# Side-chain changes in a minibinder against an archaeal peroxiredoxin

The starting design was a 67-residue minibinder that rested two helices against an archaeal protein annotated as a peroxiredoxin.

Target sequence: MINMSKTMSIVLASGTIDKIAAAGVITSGAVANGVDVNIFVTFWALMKFRKHDDTVNKLSYDGSEISSFVMKKMAEKHIQSGIEMIRNAKEVGNVHVYGCALMADVMDIKKDDLDPIIEDIIGVGEFVSMTEESYTTIFI

Starting binder sequence: DPVPPVFRLAARLAGRRLRAFLRDPSDRSRAERLKRVYRRAAEALSRHGFPELARYFRRLLREVEAQ

Folding the sequences together gives this model.
């Protein structure tokens, strides 16, 4: 396929609800504008991409003082999870999601433990090589 | 059930982006990007049970294709 679009790279390191939602919104905006997206899921975010994630859902430190209120408002408004936002964005545009090999090894996470949206587990060196072709890289 | 953000964002942008393309329809790279978004959005919206919004995107797709 001839690639006639720009590519955005995203490093998603935070596992908090607001940070994963930010990745979802940014990915959704990118694909709505015809921009391709590569997402590297690492650190705490990788834990949240497991099929059977049993970790506590929290807001980032910046939202910690009002977290109960924010969580309640998101539930009332039926705000889609960031992972689901990314899944739906992939239906519209070229979105590729990768797991960090180092963090997967540290936590004994196998590909089959991860949401199918993670298409491969790769090393950071391979991801950095992809960023050479991206017009921007965003760290979340 | 709310419409997923990517479809809401695409719909919100749709009129403006189409008008911008129509001002310079020789920009075939922009035409291909619009067609991909409109076509894929329409197909996905049908699968998600939003047929009226899917029909809207099909109309936009046809407008780009007519150029």
């Amino acid at each position: 396929m001839i690639n006639m679009s720009k590519t955005m790279s995203i490093v998603l390191a935070s596992g908090t609800i607001d940070k994963i939602a930010a990745a979802g919104v940014i990915t959704s905006g990118a694909v709505a504008n015809g921009v391709d997206v590569n997402i590297f899921v690492t650190f705490w975010a990788l834990m949240k991409f497991r099929k059977h994630d049993d970790t506590v859902n929290k807001l980032s430190y910046d939202g910690s003082e009002i977290s109960s209120f924010v969580m309640k408002k998101m539930a009332e408004k039926h705000i889609q999870s960031g992972i689901e936002m990314i899944r739906n964005a992939k239906e519209v545009g070229n979105v590729h999601v990768y797991g960090c090999a180092l963090m997967a090894d540290v936590m004994d996470i196998k590909k089959d433990d991860l949401d199918p949206i993670i298409e491969d587990i790769i090393g950071v060196g391979e991801f950095v090589s992809m960023t050479e072709e991206s017009y921007t890289t965003i760290f979340i | 059930d709310p419409v997923p953000p990517v479809f809401r964002l695409a719909a919100r942008l749709a009129g403006r982006r189409l008008r911008a393309f129509l001002r310079d329809p020789s920009d075939r790279s922009r035409a291909e990007r619009l067609k991909r978004v409109y076509r894929r959005a329409a197909e996905a919206l049908s699968r998600h049970g939003f047929p009226e919004l899917a029909r809207y995107f099909r109309r936009l797709l046809r407008e780009v294709e007519a150029q």

All structures and effects on binding described here were computed, not measured.

On the binder's first helix, V6 sat among target residues S28, V31, N88, A89 and V92. Around it, binder P5 lay against target Q80 and M85, binder F7 against target V92, and binder L9 against target S28. Farther along, binder R17 hydrogen-bonded to target N33. In the preceding loop, binder P2 and P4 touched target H78 and N88, respectively.

The second helix made more polar contacts. Binder R36 formed a salt bridge with target D36, while binder R40 lay across target V92 and hydrogen-bonded to target N94. Binder A44, R47 and H48 gathered around target E91.

Each candidate was made from and compared with the baseline, meaning the best design up to that point.

## V to I at position 37

Changing V to I at position 37 improved predicted binding. On the second helix, the valine had only grazed target V31, A32, G34 and V92. Isoleucine kept those light contacts and also brushed target N33, while binder P4 gained a contact with target Q80. The extra carbon may have filled a little spare room without altering the side chain's branched, nonpolar character. This candidate became the baseline.

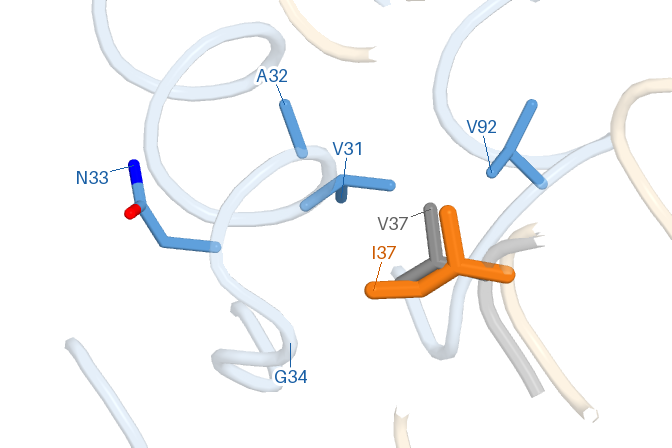
V to I at position 37, with the old side chain in gray, the new one in orange, and target V31, A32, N33, G34 and V92 in blue. Each close-up shows one of several predicted models, with close polar atoms joined by dashes; the description keeps to bonds found in a majority of the models.

## R to Q at position 17

The change from R to Q at position 17 gave a far better predicted binder. Arginine on the first helix had leaned on target N33 and hydrogen-bonded to it, whereas glutamine bonded to the backbone of target A32. A shorter, neutral amide has less flexibility to lose and is easier to withdraw from water, which may have suited this close approach to the target helix. Q17 was carried forward.

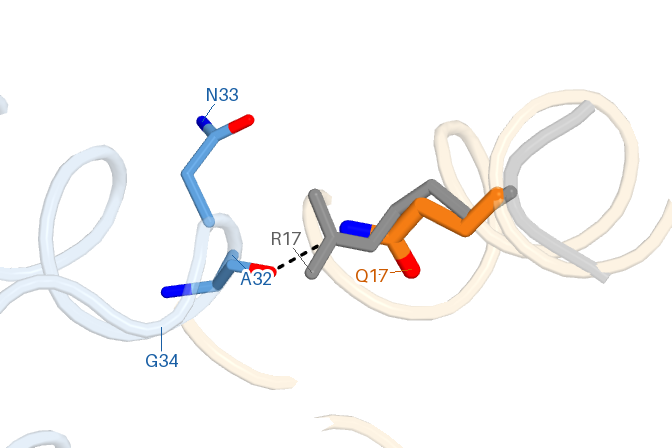
R to Q at position 17, beside target A32, N33 and G34.

## V to M at position 6 and L to T at position 9

Together, V to M at position 6 and L to T at position 9 greatly reduced predicted binding. Binder V6 had nestled among target S28, V31, N88, A89 and V92, with binder L9 alongside on target S28. The candidate could not be placed reliably on the target. Methionine may have been too long, or threonine too small and polar, but the two effects could not be separated. Neither change was kept.

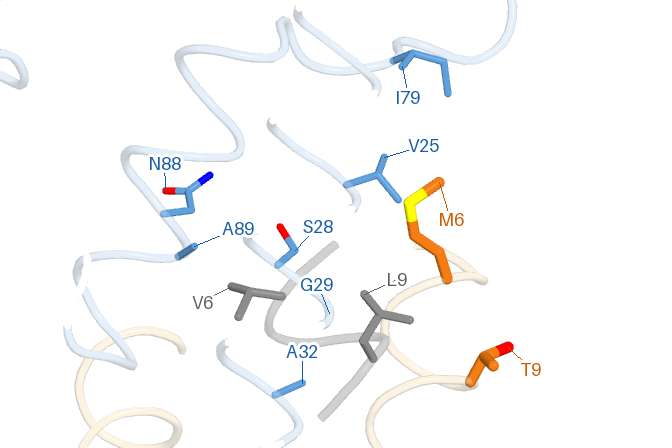
V to M at position 6 and L to T at position 9, overlaid on the baseline's pose near target V25, S28, A32, N88 and A89.

## L to V at position 13 and R to I at position 33

Predicted binding was essentially unchanged by L to V at position 13 combined with R to I at position 33. On the first helix, the shorter valine loosened leucine's contact with target A32. On the second, isoleucine settled against target G34, where arginine had only skimmed target N3 and G34. A loss and a gain may have cancelled, or both may have mattered little. The baseline stayed as it was.

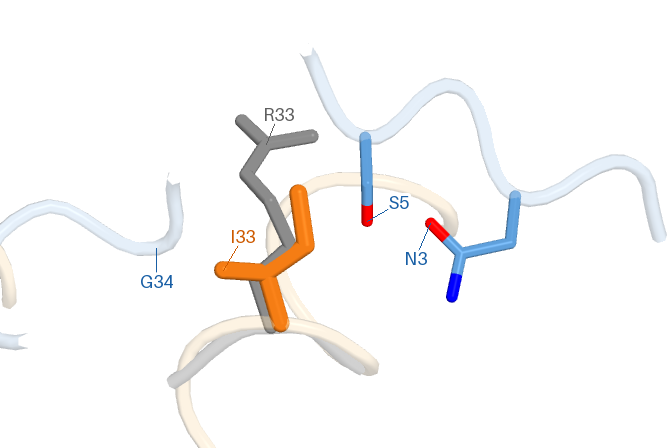
R to I at position 33, with target N3, S5 and G34.

## V to L at position 6

With V to L at position 6, the candidate was a far poorer predicted binder. Valine's seat between the target helices bearing S28 and A89 gave way to no dependable binding arrangement. Leucine is also nonpolar, but it is longer and branches farther from the backbone, so this site probably selected for shape as well as hydrophobicity. V6 was retained.

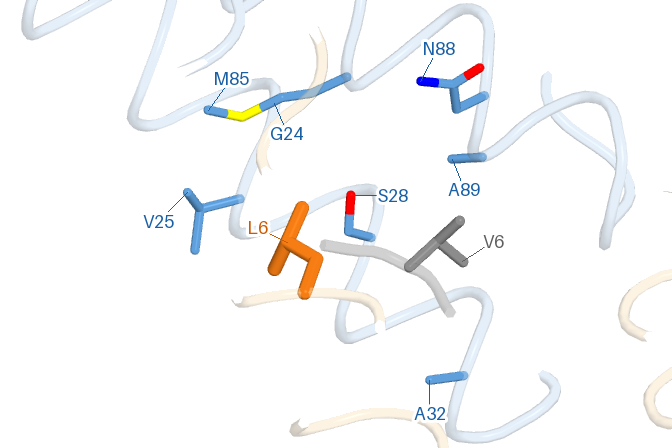
V to L at position 6, superimposed on the baseline's pose among target V25, S28, M85, N88 and A89.

## P to L at position 5 and S to E at position 29

Pairing P to L at position 5 with S to E at position 29 produced a better predicted binder. Proline had rested on target M85, while leucine reached target V25 and S28. On the second helix, serine's faint contacts with target I2, N3 and M4 gave way to a glutamate that lay against target N3 and hydrogen-bonded to it. Binder H48 lost its packing against target E91.

The new nonpolar contact, the new hydrogen bond or both could have supplied the gain. Both changes entered the baseline.

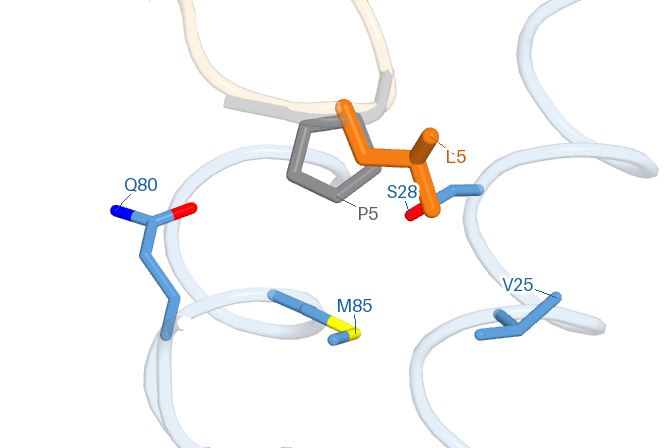
P to L at position 5, near target V25, S28, Q80 and M85.

## I to W at position 37

Predicted binding was sharply reduced by I to W at position 37. Tryptophan pressed against target V31, A32 and V92, which isoleucine had touched only lightly. The contacts alone did not explain the loss, though the large rigid ring may have crowded the space between the proteins. The baseline kept I37.

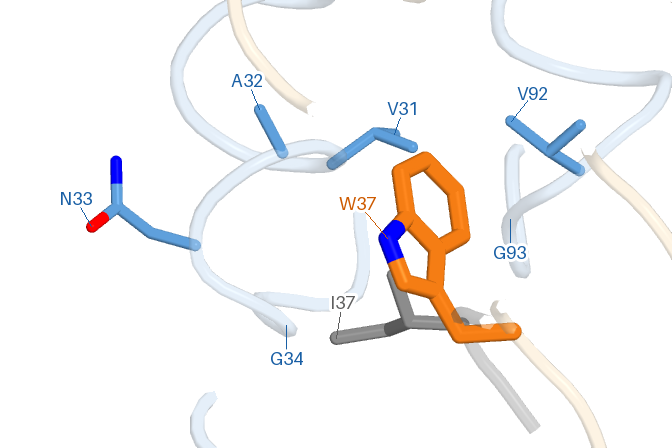
I to W at position 37, facing target V31, A32, G34 and V92.

## E to D at position 29 and R to M at position 40

A much poorer predicted binder resulted from E to D at position 29 together with R to M at position 40. The shorter aspartate lost the hydrogen bond to target N3. Arginine had lain along target E91 and V92 while bonding to target N94 and the backbone of target G93; methionine kept only the contact with target V92. Binder A44 also lost touch with target E91. The missing hydrogen bonds were a plausible cause, although this pair did not show which change mattered more. Both were dropped.

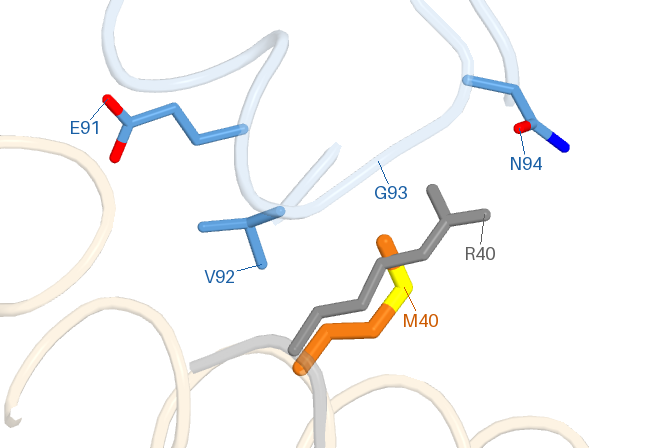
R to M at position 40, with target E91, V92, G93 and N94.

## R to Y at position 40

Changing R to Y at position 40 greatly reduced predicted binding. No trustworthy pose emerged, so there were no new contacts to compare. A stiff aromatic ring may have been unable to follow arginine's path over target V92 to the loop holding target G93 and N94. The candidate was set aside.

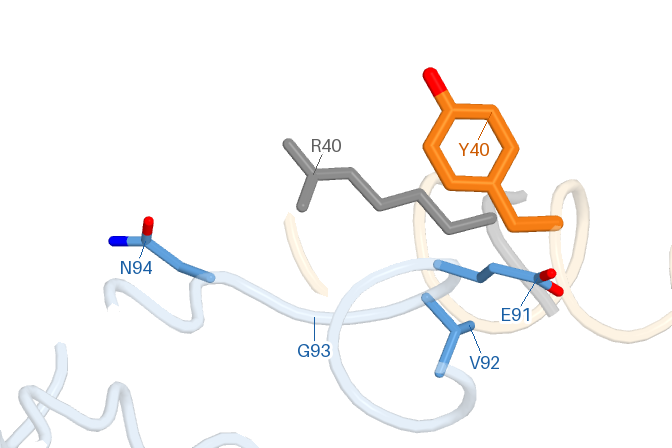
R to Y at position 40, near target E91, V92, G93 and N94.

## L to V at position 5

The candidate with L to V at position 5 was a far poorer predicted binder. Valine gave up target V25 and S28 and rested on target M85, as proline had earlier. This suggested that leucine's reach was valuable, although valine's weaker preference for helices could also have contributed. L5 stayed.

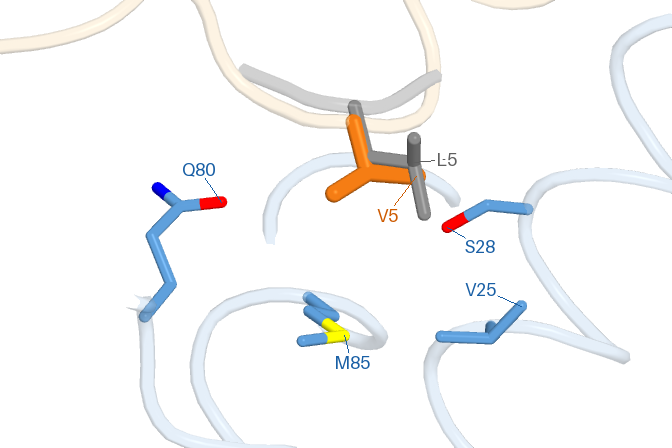
L to V at position 5, among target V25, S28, Q80 and M85.

## R to L at position 40

After R to L at position 40, predicted binding was greatly reduced. Leucine still covered target V92, but it lost the contact with target E91 and had no polar group to bond with target G93 or N94. As with methionine, nonpolar contact alone appeared insufficient here. The change was not kept.

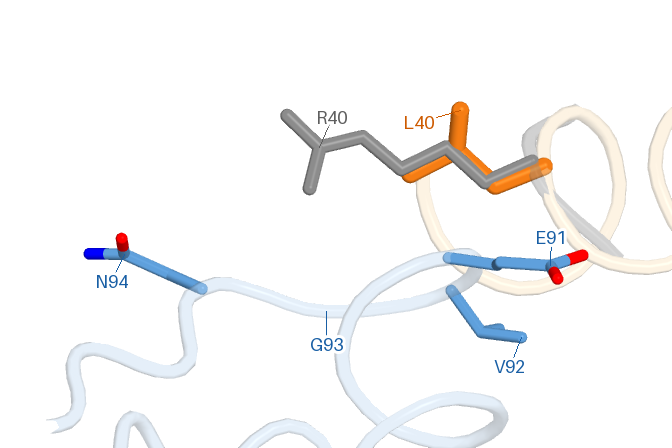
R to L at position 40, beside target E91, V92, G93 and N94.

## P to V at position 2 and A to I at position 10

Combining P to V at position 2 with A to I at position 10 reduced predicted binding. In the binder's opening loop, proline had brushed target H78, and valine found no lasting contact. On the first helix, isoleucine lay against target A32 and V92, where alanine had scarcely reached target A32. Crowding at position 10 or a looser loop might have been responsible, but the contacts did not settle it. The baseline kept P2 and A10.

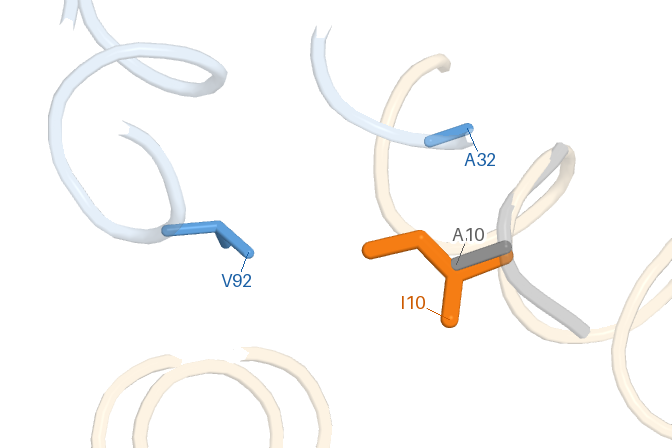
A to I at position 10, with target A32 and V92.

## V to Y at position 6 and L to H at position 13

The changes V to Y at position 6 and L to H at position 13 made a much poorer predicted binder. In the baseline, valine had fitted between two target helices and leucine had covered target A32; the candidate had no well-defined placement. Since even leucine had been poorly tolerated at position 6, the bulkier tyrosine was a likely cause, though histidine may have added to the loss. Neither was carried forward.

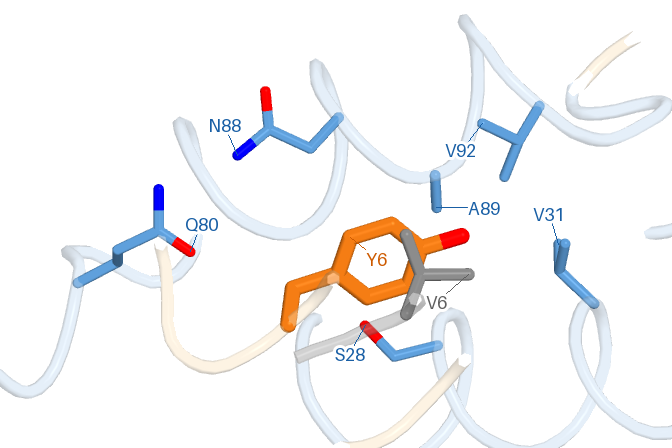
V to Y at position 6, with target S28, V31, Q80, N88, A89 and V92.

## R to P at position 16

Changing R to P at position 16 left predicted binding about the same. Arginine had made only glancing contact with target N33, and proline made no consistent contact, so there was little interaction to lose. Proline often disturbs a helix, but any such cost was not evident in this outcome. The baseline retained R16.

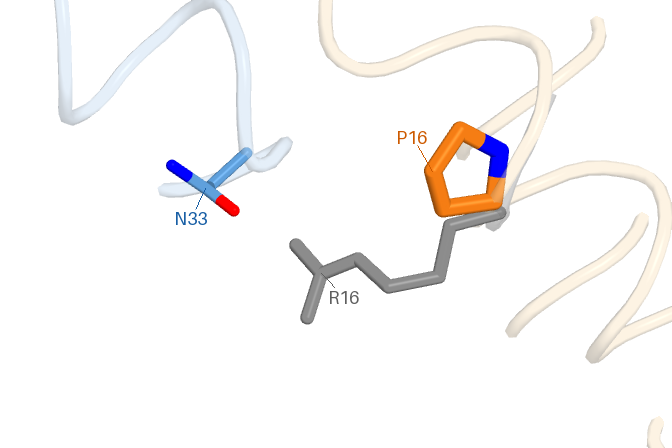
R to P at position 16, near target N33.

## E to L at position 29

With E to L at position 29, predicted binding was effectively unchanged. Glutamate's hydrogen bond and packing with target N3 were exchanged for leucine's contact with target M4. This loop near the start of the target chain seemed to accept either a polar or a nonpolar partner. E29 remained in place.

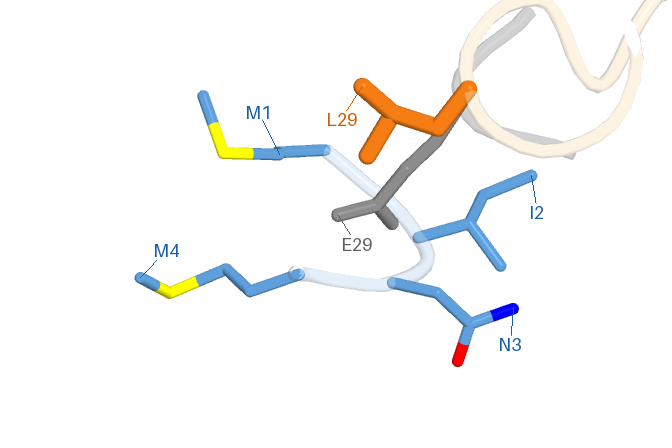
E to L at position 29, alongside target M1, I2, N3 and M4.

## R to Q at position 40

A far poorer predicted binder came from R to Q at position 40. Glutamine touched target V92 but reproduced neither of arginine's hydrogen bonds to target G93 and N94. Polarity alone was evidently not enough, perhaps because the amide sat at an unsuitable distance or angle for bonding. The change was discarded.

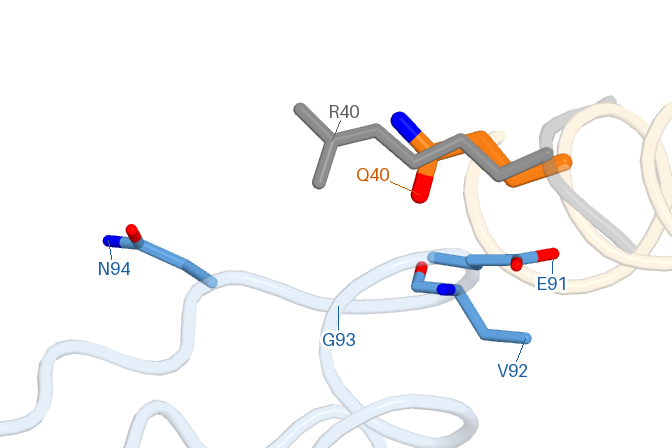
R to Q at position 40, next to target E91, V92, G93 and N94.

## L to R at position 13

Predicted binding was strongly reduced by L to R at position 13. Leucine had covered target A32, whereas arginine lay against target N33 and hydrogen-bonded to it. The new bond probably did not repay the loss of nonpolar contact and the cost of bringing a charge to the interface. L13 was kept.

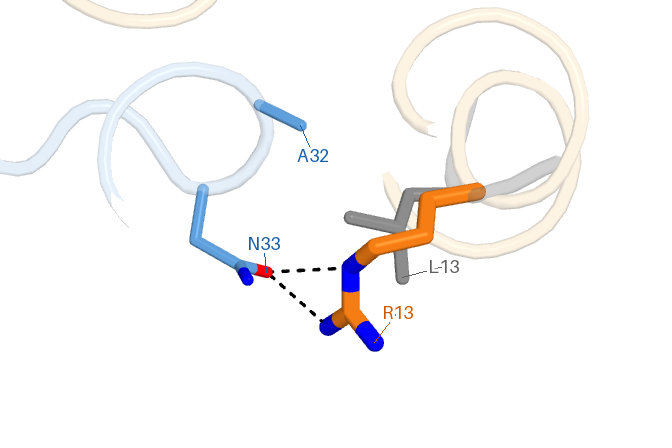
L to R at position 13, with target A32 and N33.

## R to N at position 40

The change from R to N at position 40 left predicted binding roughly unchanged. Asparagine lost arginine's bonds to target G93 and N94, but it both rested on target V92 and hydrogen-bonded to that residue's backbone. No such bond had appeared with methionine, tyrosine, leucine or glutamine. The position therefore seemed to need a well-placed hydrogen bond near the end of the target helix more than a positive charge. The baseline kept R40.

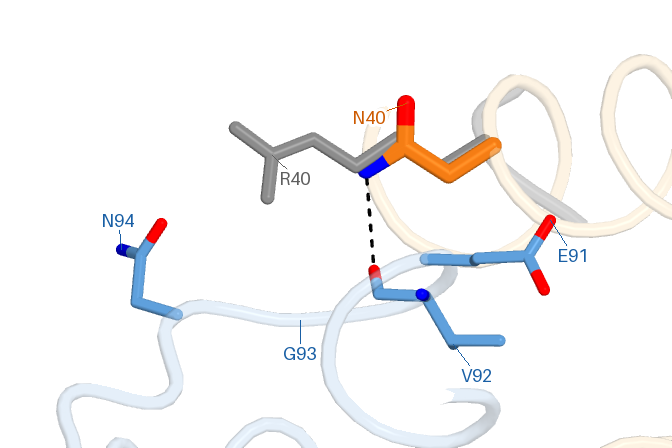
R to N at position 40, shown with target E91, V92, G93 and N94.

## The final design

The best design in the series carried P to L at position 5, R to Q at position 17, S to E at position 29 and V to I at position 37. It was a far better predicted binder than the starting design, and its interface was modelled with confidence.

Final binder sequence: DPVPLVFRLAARLAGRQLRAFLRDPSDRERAERLKRIYRRAAEALSRHGFPELARYFRRLLREVEAQ

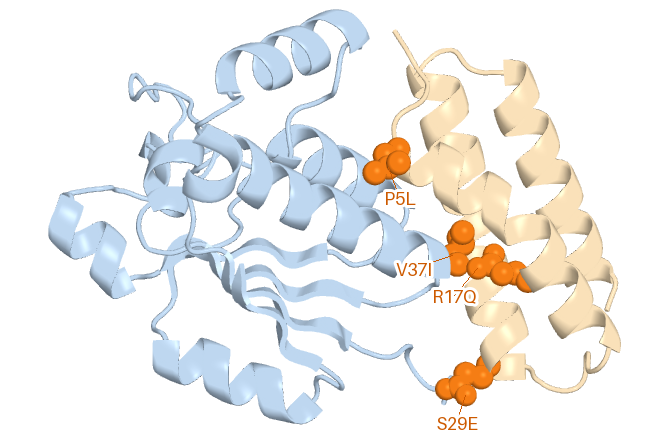
The whole final complex, with the target in pale blue, the binder in pale orange and the side chains that differ from the start as orange spheres.

## What this target wants from a binder

On the first helix, the predictions favored nonpolar side chains of closely matched size: a compact valine at position 6 between the target helices, leucine at position 5 reaching target V25 and S28, and leucine at position 13 over target A32. Binder F7 and L9 completed this surface, although neither was varied alone. At position 17, a neutral glutamine bonded to the backbone of target A32 was much preferred to arginine.

On the second helix, the predictions favored a medium-sized isoleucine at position 37. Position 40 did best with arginine or asparagine, each of which covered target V92 while hydrogen-bonding to the nearby target backbone. Position 29 accepted glutamate or leucine. Binder R36 paired with target D36, and binder R47 and H48 with target E91, but their contributions were not tested.

The predictions argued against enlarging V6, shortening L5 to valine, putting arginine at position 13 or tryptophan at position 37, and leaving position 40 without a hydrogen bond. Across these binder positions, they favored side chains whose length and shape fitted the site over those that simply touched more of the target.